Designing a minibinder for 15,16-dihydrobiliverdin:ferredoxin oxidoreductase

The target is 15,16-dihydrobiliverdin:ferredoxin oxidoreductase from Synechococcales: MFDSFLNELHSDITKRGGSPLPLPEGLEECRSSKSSSVIQSWLWDVPGFRRWRVTRLDAGDSLQVFNSVAYPDYNYDHPLMGVDLLWFGARQKLVAVLDFQPLVQDKDYLDRYFSGLKELNQRFPDLNGEETMRSFDPNQYFSSWLLFCRGGAEQADLSLPKAFSAFLKAYWDLHDNAKSIPSTIPPEEVKNLQDKYDIYSAERDPAHGLFTSHFGKDWSNRFLHEFLFPASSSHK

The starting binder is: MDEEEKERFREALQILKKQLKKLKKRYKKAKKDDDDGDDGDDNGGNHPWRFDDVYEVILEELYEEFEEELKQVLKDEDKDKKKK

The two are predicted to dock like this:
């Protein structure tokens, strides 16, 4: 379902001078011996970014997943990139989340970094969530302009591929523009906010239950805390 | 589906159920704080889906997928009992 998205992102990363990094032992790939499920992950060293991770899950018609998070170097205070795409093939359902994940929610910060994503939110109305959506957690790491969809094949086949390409371009533009704008959050506090993102996400992300069903509890615990959200392991 | 796979699905459902309950509790608390006026113009039960429910949406879809599979396993067990 999402292999073209994986290829597009990896092509962008390579064009930007990105190079592969090793994952912790046993986490690069896992295959279920009793189902055809396969999970694969990549870690990239990309100029300007301290960490860029990519994961795909192929669980056949039950589930296809594409996930990526980019963490800028600490001298940048711009948002993380977060992508989470789920396709439930048997039910023909899409859940799609594409966001610039803000470090803080104050108006000056959001005004500074979100003009590109605001435009995309307007350009792709079938990916801007439900009309009545509103945030009830002001300290969360999601923006008000995320591209969000609980939809079907039409969004998955038509809207989402165009939106994904435009989203990547907007994020690269955001990063490139940030090179000429001084950060207002000091690097040590950027590190603290990025570590808190891992803790926040590890508490809420369904990865533990999802991967336990396919690969078992022990592997899934390692994957969650050593690869997806590594600062969450030191929080214990 | 063998017994080991069934146990993994049951374990996964239990984990997802716990995560979903936690998120719904946070949602109810945040809604209560946001609706401080509580004038009754929104009865809560019909409250619109919220954006920070991204994890709740994902968990609900995953729970539904795995619950349907578990229901099928239980139906097959009932058929096997009838054959005996």
């Amino acid at each position: 379902m999402f292999d073209s998205f994986l290829n597009e992102l990896h092509s962008d990363i390579t064009k930007r001078g990105g190079s592969p990094l090793p994952l912790p032992e046993g986490l690069e790939e896992c295959r279920s011996s009793k189902s055809s499920s396969v999970i694969q992950s990549w870690l990239w060293d990309v100029p300007g970014f301290r960490r860029w991770r990519v994961t795909r899950l192929d669980a056949g018609d039950s589930l296809q997943v594409f996930n990526s998070v980019a963490y800028p170097d600490y001298n940048y205070d711009h948002p993380l990139m977060g992508v989470d795409l789920l396709w439930f093939g048997a039910r023909q359902k899409l859940v799609a989340v594409l966001d610039f994940q803000p470090l803080v929610q104050d108006k000056d910060y959001l005004d500074r970094y979100f003009s590109g994503l605001k435009e995309l939110n307007q350009r792709f109305p079938d990916l801007n969530g439900e009309e009545t959506m509103r945030s009830f957690d002001p300290n969360q790491y999601f923006s008000s302009w995320l591209l969000f969809c609980r939809g079907g094949a039409e969004q998955a086949d038509l809207s989402l591929p165009k939106a994904f390409s435009a989203f990547l371009k907007a994020y690269w533009d955001l990063h490139d523009n940030a090179k000429s704008i001084p950060s207002t959050i000091p690097p040590e506090e950027v590190k603290n906010l990025q570590d808190k993102y891992d803790i926040y996400s590890a508490e809420r992300d369904p990865a533990h239950g999802l991967f336990t069903s396919h690969f078992g509890k022990d592997w899934s615990n390692r994957f969650l805390h050593e690869f997806l959200f590594p600062a969450s392991s030191s929080h214990k | 589906m063998d017994e080991e796979e069934k146990e993994r699905f049951r374990e996964a459902l239990q984990i997802l159920k716990k995560q979903l309950k936690k998120l719904k509790k946070r949602y109810k608390k945040a809604k209560k704080d946001d609706d401080d006026g509580d004038d009754g113009d929104d009865n809560g039960g019909n409250h619109p889906w919220r954006f920070d429910d991204v994890y709740e949406v994902i968990l609900e879809e995953l729970y539904e997928e795995f619950e349907e599979e578990l229901k099928q396993v239980l139906k097959d067990e009932d058929k096997d009992k009838k054959k005996k």

All structures here are computer models, and every binding outcome is a prediction drawn from them, not a measurement.

What does R50->D do to the starting binder? This loop arginine rests against the target's F136 and the like-charged R134. The swap is predicted to be harmful. D50 makes no lasting contact, and binder A30 loses target F136, so relieving the repulsion may not repay the lost packing. The start remains the working design.

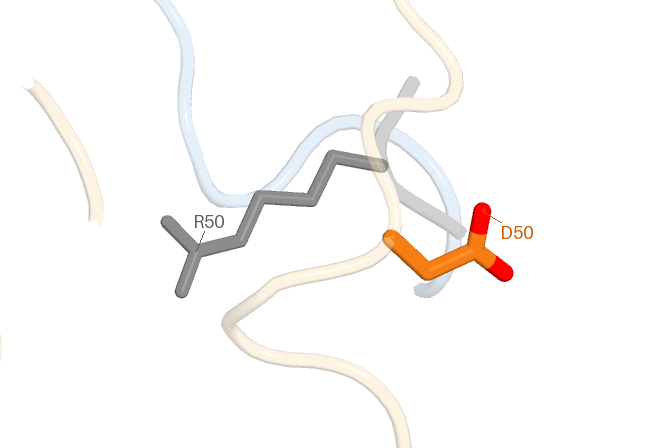
R50->D, with the old binder laid onto the new pose and no target residue near enough to draw; close-ups show old side chains in gray, new ones in orange and target residues in blue. Dashes in these pictures mark polar contacts in a single prediction; only those that persist from model to model count as bonds in the text.

How does L59->N fare? L59, in the binder's second helix, lies against target P206. The variant is predicted to bind more tightly and becomes the working design. N59 keeps that contact and hydrogen-bonds to the backbone of target R204, as binder Q19 now does too. A small amide probably suits this spot because it can satisfy exposed backbone, which leucine cannot.

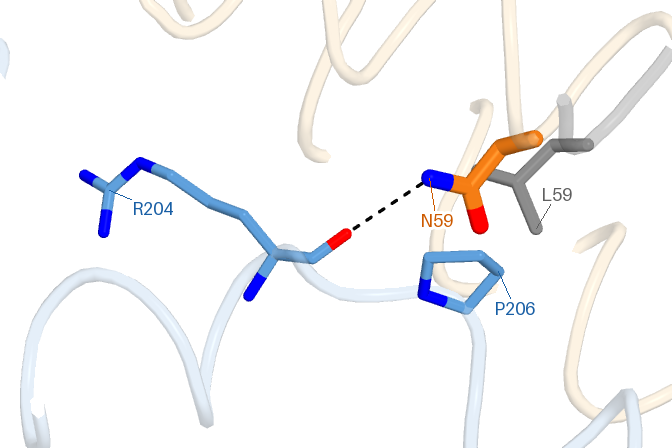
L59->N beside target R204 and P206.

What about reversing a charge with D53->K? In the second helix, D53 touches target M133 and hydrogen-bonds to the backbone of R134. The swap is predicted to be harmless, but it is not kept. K53 only grazes target E131 and F148. Contacts gained elsewhere, including binder V54 against target F148, may offset the lost bond.

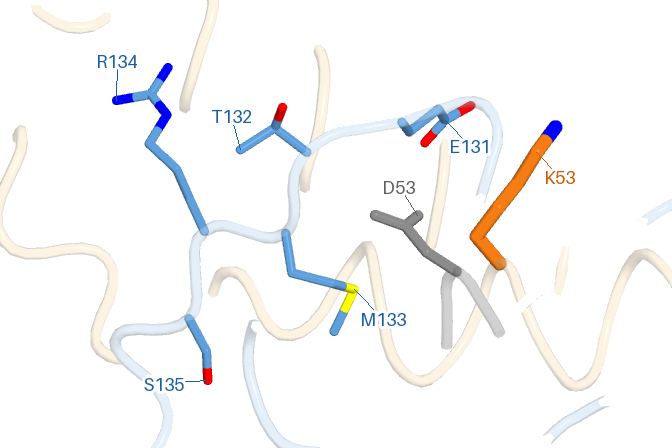
D53->K near target E131, T132, M133, R134 and S135.

What comes of E5->L + D34->L + Y55->H? E5, in the first helix, touches target K34, and loop residue D34 touches F136. Y55, in the second helix, sits against target F142, R204 and D205 and hydrogen-bonds to S201. This trial is predicted to be tolerated, and the working design stands. L5 still meets target K34, L34 brushes F136, and H55 lies against F142, Y200 and R204. The smaller ring seems to fill much the same role as tyrosine.

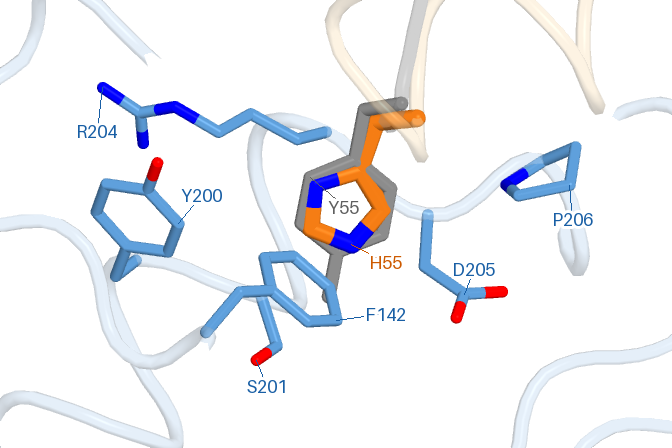
Y55->H among target F142, Y200, S201, R204, D205 and P206.

How does the binder respond to E11->R + D34->E + E61->R? E11, in the first helix, skims target T212 and K217, while D34 touches F136. E61, in the second helix, meets target V95 and forms salt bridges with K93 and R150. The set is predicted to be severely damaging and is dropped. No reliable bound arrangement emerges. An arginine facing positive K93 and R150 is a plausible cause, though this trial cannot separate the swaps.

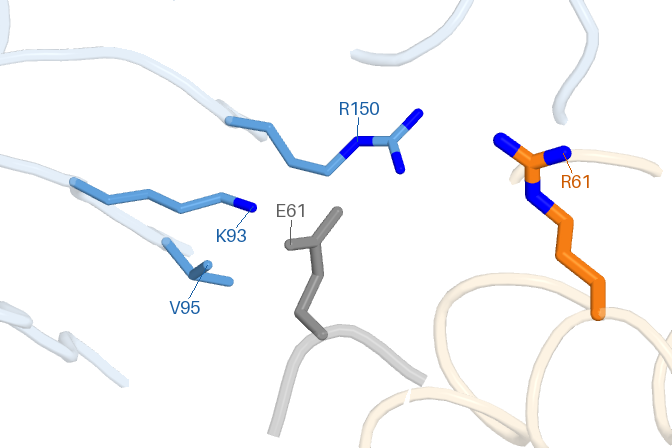
E61->R laid onto the earlier design's pose, with target K93, V95 and R150.

Does N43->D matter? N43 is a loop residue with no stable hold on the target. The swap is expected to leave affinity about the same and is not adopted. D43 makes no lasting contact either, so the added charge probably just faces solvent.

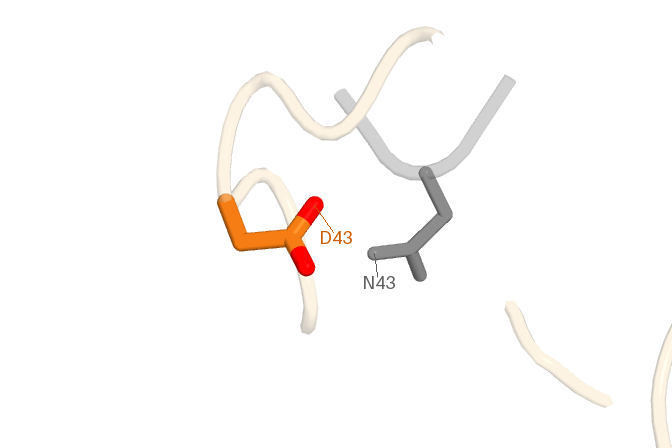
N43->D, with the old binder laid onto the new pose and no target residue near enough to draw.

What happens with K31->A + W49->A + R50->S? K31, in the first helix, touches target F136, and loop residues W49 and R50 touch S135. Trimming them is predicted to be harmless, and the working design is unchanged. None of the replacements holds the target, but binder F51 picks up target F136. In this pose the original side chains apparently contribute little.

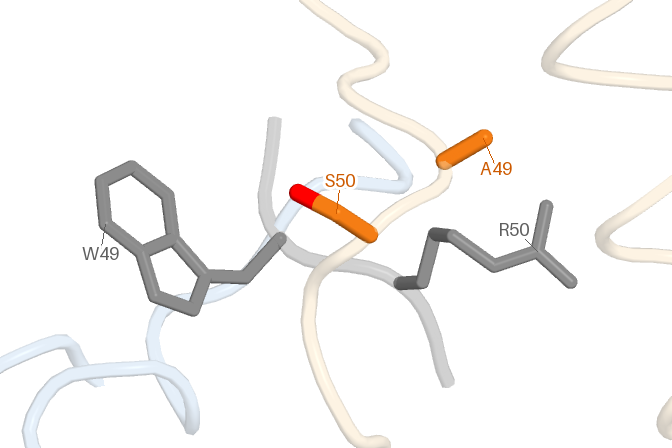
W49->A + R50->S, with the old binder laid onto the new pose and no target residue near enough to draw.

Where does R8->P + I15->D + A30->R lead? All lie in the first helix: R8 against target S213, I15 against H208, G209, T212 and K217, and A30 against F136. The combination is expected to reduce affinity sharply and is discarded. The model finds no dependable way to dock it. Proline can break a helix, and aspartate puts a charge where a nonpolar side chain was packed, so either could be responsible, and a part for R30 cannot be excluded.

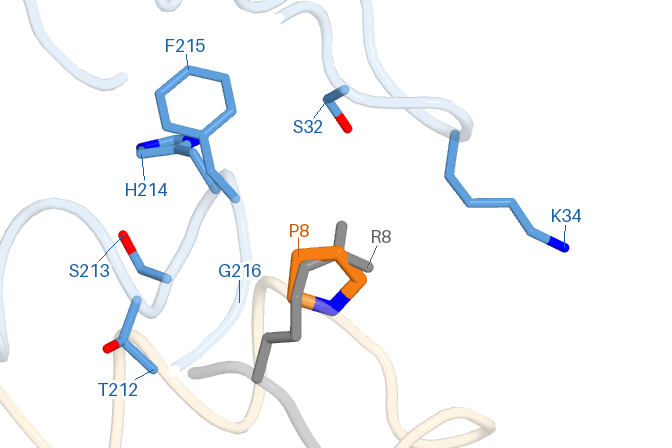
R8->P laid onto the earlier design's pose, with target S32, K34 and T212 through G216.

What is the effect of A12->G + R50->D + L62->V? A12, in the first helix, sits against target T212 and S213, and R50 touches S135. L62, in the second helix, contacts target L86, F88, P206 and L210. Together the swaps are predicted to be advantageous, and they enter the working design. G12 only skims the target, D50 has no steady partner, and V62 retains just L210. Elsewhere, binder E5 bonds to the backbone of target S35, E11 meets T212 and V54 meets L146. Smaller side chains may let the helices settle differently, but the contacts do not clearly explain the gain, and no single swap can claim it.

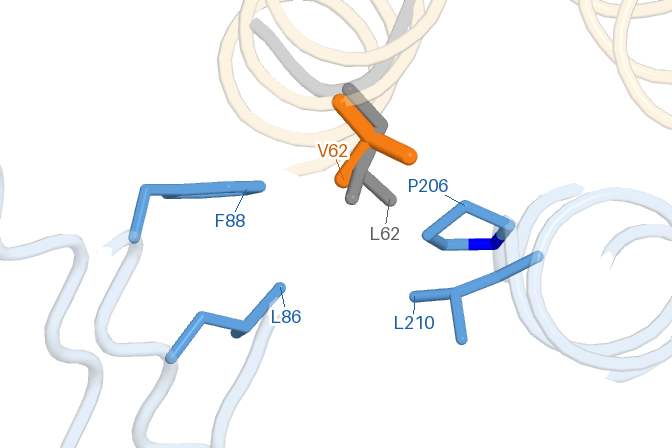
L62->V with target L86, F88, P206 and L210.

How does R8->D + A30->K + E65->Y turn out? R8 now touches target G216, and A30 has no regular partner. E65, in the second helix, rests on target F88 and forms salt bridges with R91 and K93. This variant is predicted to bind more weakly and is set aside. D8 hardly reaches the target, and K30 finds no partner. Y65 hydrogen-bonds to target S62 and lies against F88 and R91, but the salt bridges are gone, and binder F66 loses F88. Which loss matters is unclear.

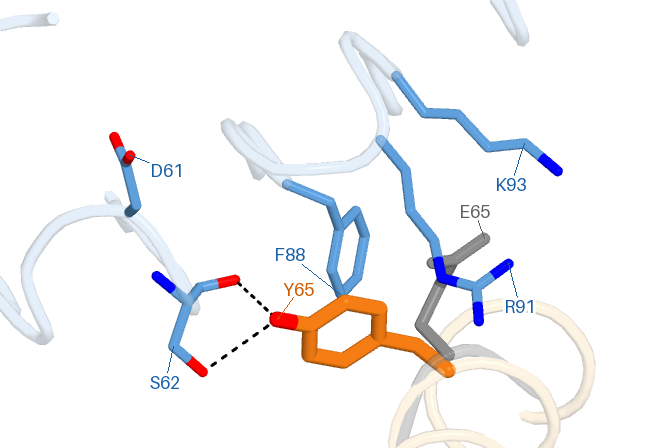
E65->Y with target D61, S62, F88, R91 and K93.

What follows from E4->Q + F9->E + G12->H? Along the first helix, E4 makes no steady contact, F9 leans on target S213, and G12 grazes G209, T212 and S213. The trial is predicted to be highly damaging, so the working design stays. No trustworthy complex is obtained. Histidine may be too bulky where the helices pass so closely, and glutamate removes a nonpolar ring, but neither is tested alone.

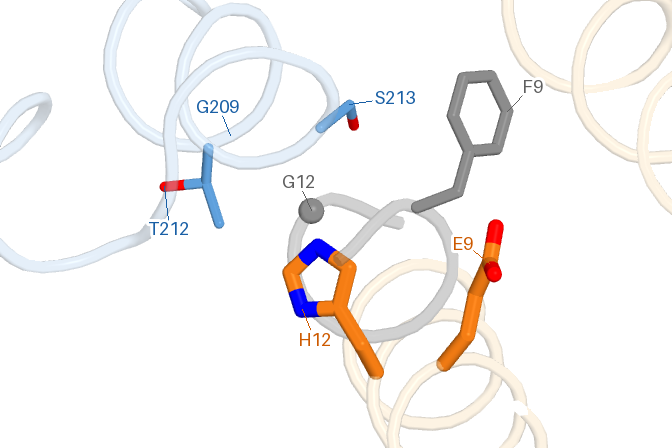
F9->E + G12->H laid onto the earlier design's pose, with target G209, T212 and S213.

What does shortening an acid with E61->D do? E61 forms salt bridges with target K93 and R150 and touches V95. The swap is expected to reduce affinity greatly and is rejected. D61 still pairs with R150 but loses K93 and V95, while binder V54 and V62 lose target L146 and L210. Since the charge is unchanged, glutamate's extra reach is probably what counts.

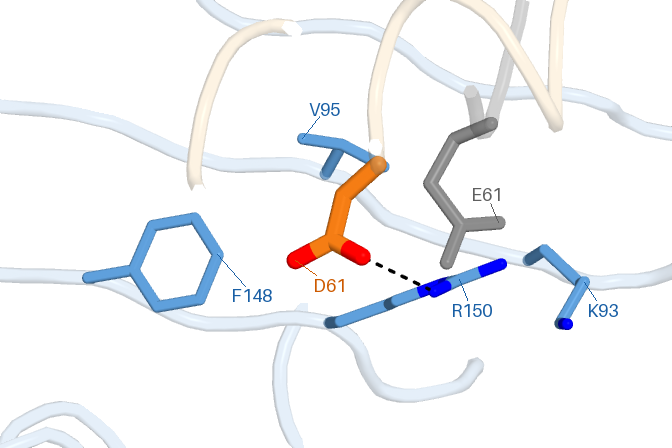
E61->D with target K93, V95, F148 and R150.

And what of D39->Y + D53->K + E65->Y? Loop residue D39 has no steady contact, D53 brushes target S135 and F136, and E65 has its contacts with F88, R91 and K93. The set is predicted to be tolerated but is not carried forward. The binder shifts on the target: Y39 stays free, K53 meets target M133, and Y65 again trades its salt bridges for a hydrogen bond to S62. Those bridges therefore seem replaceable, at least in this company.

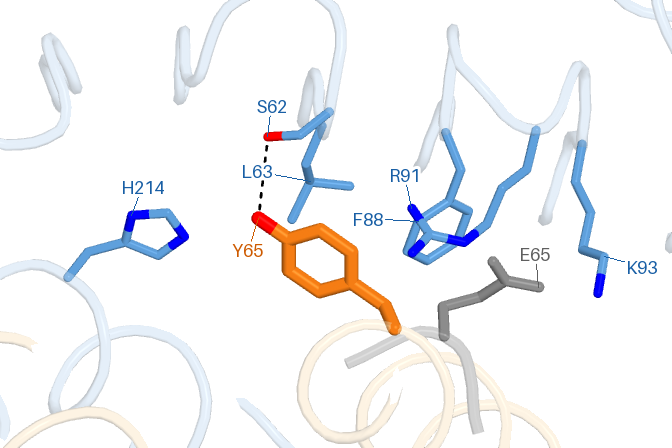
E65->Y with target S62, L63, F88, R91, K93 and H214.

What results from D2->N + A30->K + D53->K? D2, near the binder's start, grazes target K34, A30 has no lasting contact, and D53 brushes S135 and F136. These swaps are predicted to be helpful and join the working design. The pose shifts, leaving N2 free, K30 in a salt bridge with target D137, and K53 against M133. Binder Y27, D39 and N46 gain contacts with target T132, F136 and S144, respectively. Each lysine has appeared before without a gain, so the benefit may depend on the combination and the new pose.

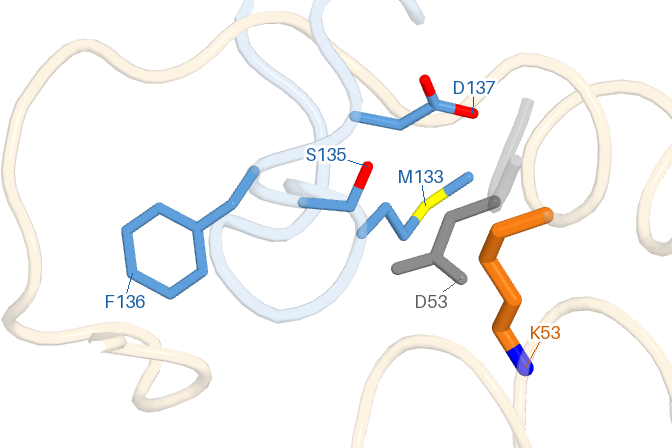
D53->K with target M133, S135, F136 and D137.

What does W49->S change? In the current pose, W49 nestles among target N128, G129, E130, M133, R134, S144, L146 and F148, and its backbone bonds to that of S143. The swap is predicted to be harmful and is not kept. S49 merely brushes target Q140, and binder K30 loses its salt bridge with D137. Alanine was tolerated here when the tryptophan touched only S135, which suggests that the large ring matters once the pose gives it a pocket.

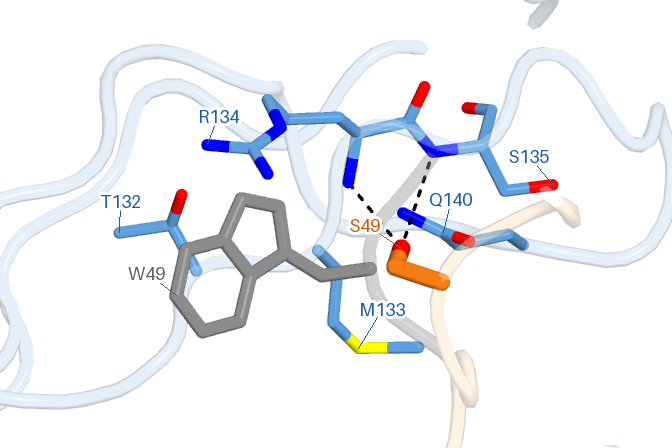
W49->S, with the old binder laid onto the new pose, near target T132, M133, R134, S135 and Q140.

The best design overall carries D2->N + A12->G + A30->K + R50->D + D53->K + L59->N + L62->V and is predicted to bind far more tightly than the start: MNEEEKERFREGLQILKKQLKKLKKRYKKKKKDDDDGDDGDDNGGNHPWDFDKVYEVINEEVYEEFEEELKQVLKDEDKDKKKK

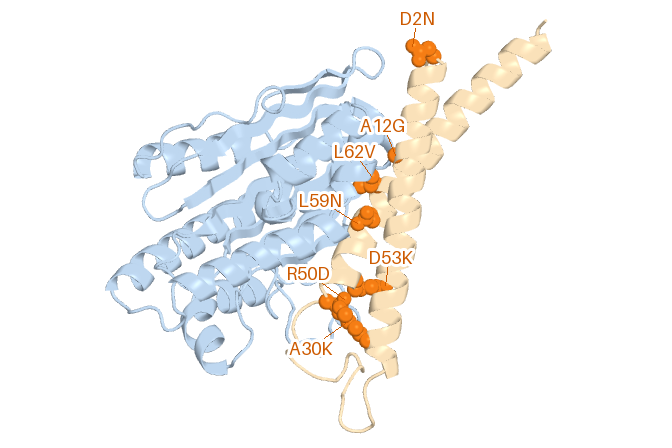
The whole final complex, with the target in pale blue, the binder in pale orange and side chains that differ from the start as orange spheres.

So what does this target want from a binder? The predictions favor a nonpolar face on the second helix, with V54, V57, I58, V62 and F66 covering target F142, F148, L86, P206 and L210, and rings at binder 51 and 55 beside target F142 and R204. They favor glutamate at binder 61, long enough to reach both target K93 and R150, and an amide at 59 for the backbone of R204. In the final pose, tryptophan at binder 49 fills a pocket, and lysine at 30 pairs with target D137.

On the first helix, the models favor nonpolar F9 and I15 and a small residue at 12 against the target's H208 to S213, though that evidence comes from grouped swaps. They argue against shortening E61 or shrinking W49 once it is enclosed. Less certainly, they also disfavor a positive charge at binder 61, acids at 9 or 15, bulk at 12 and proline at 8.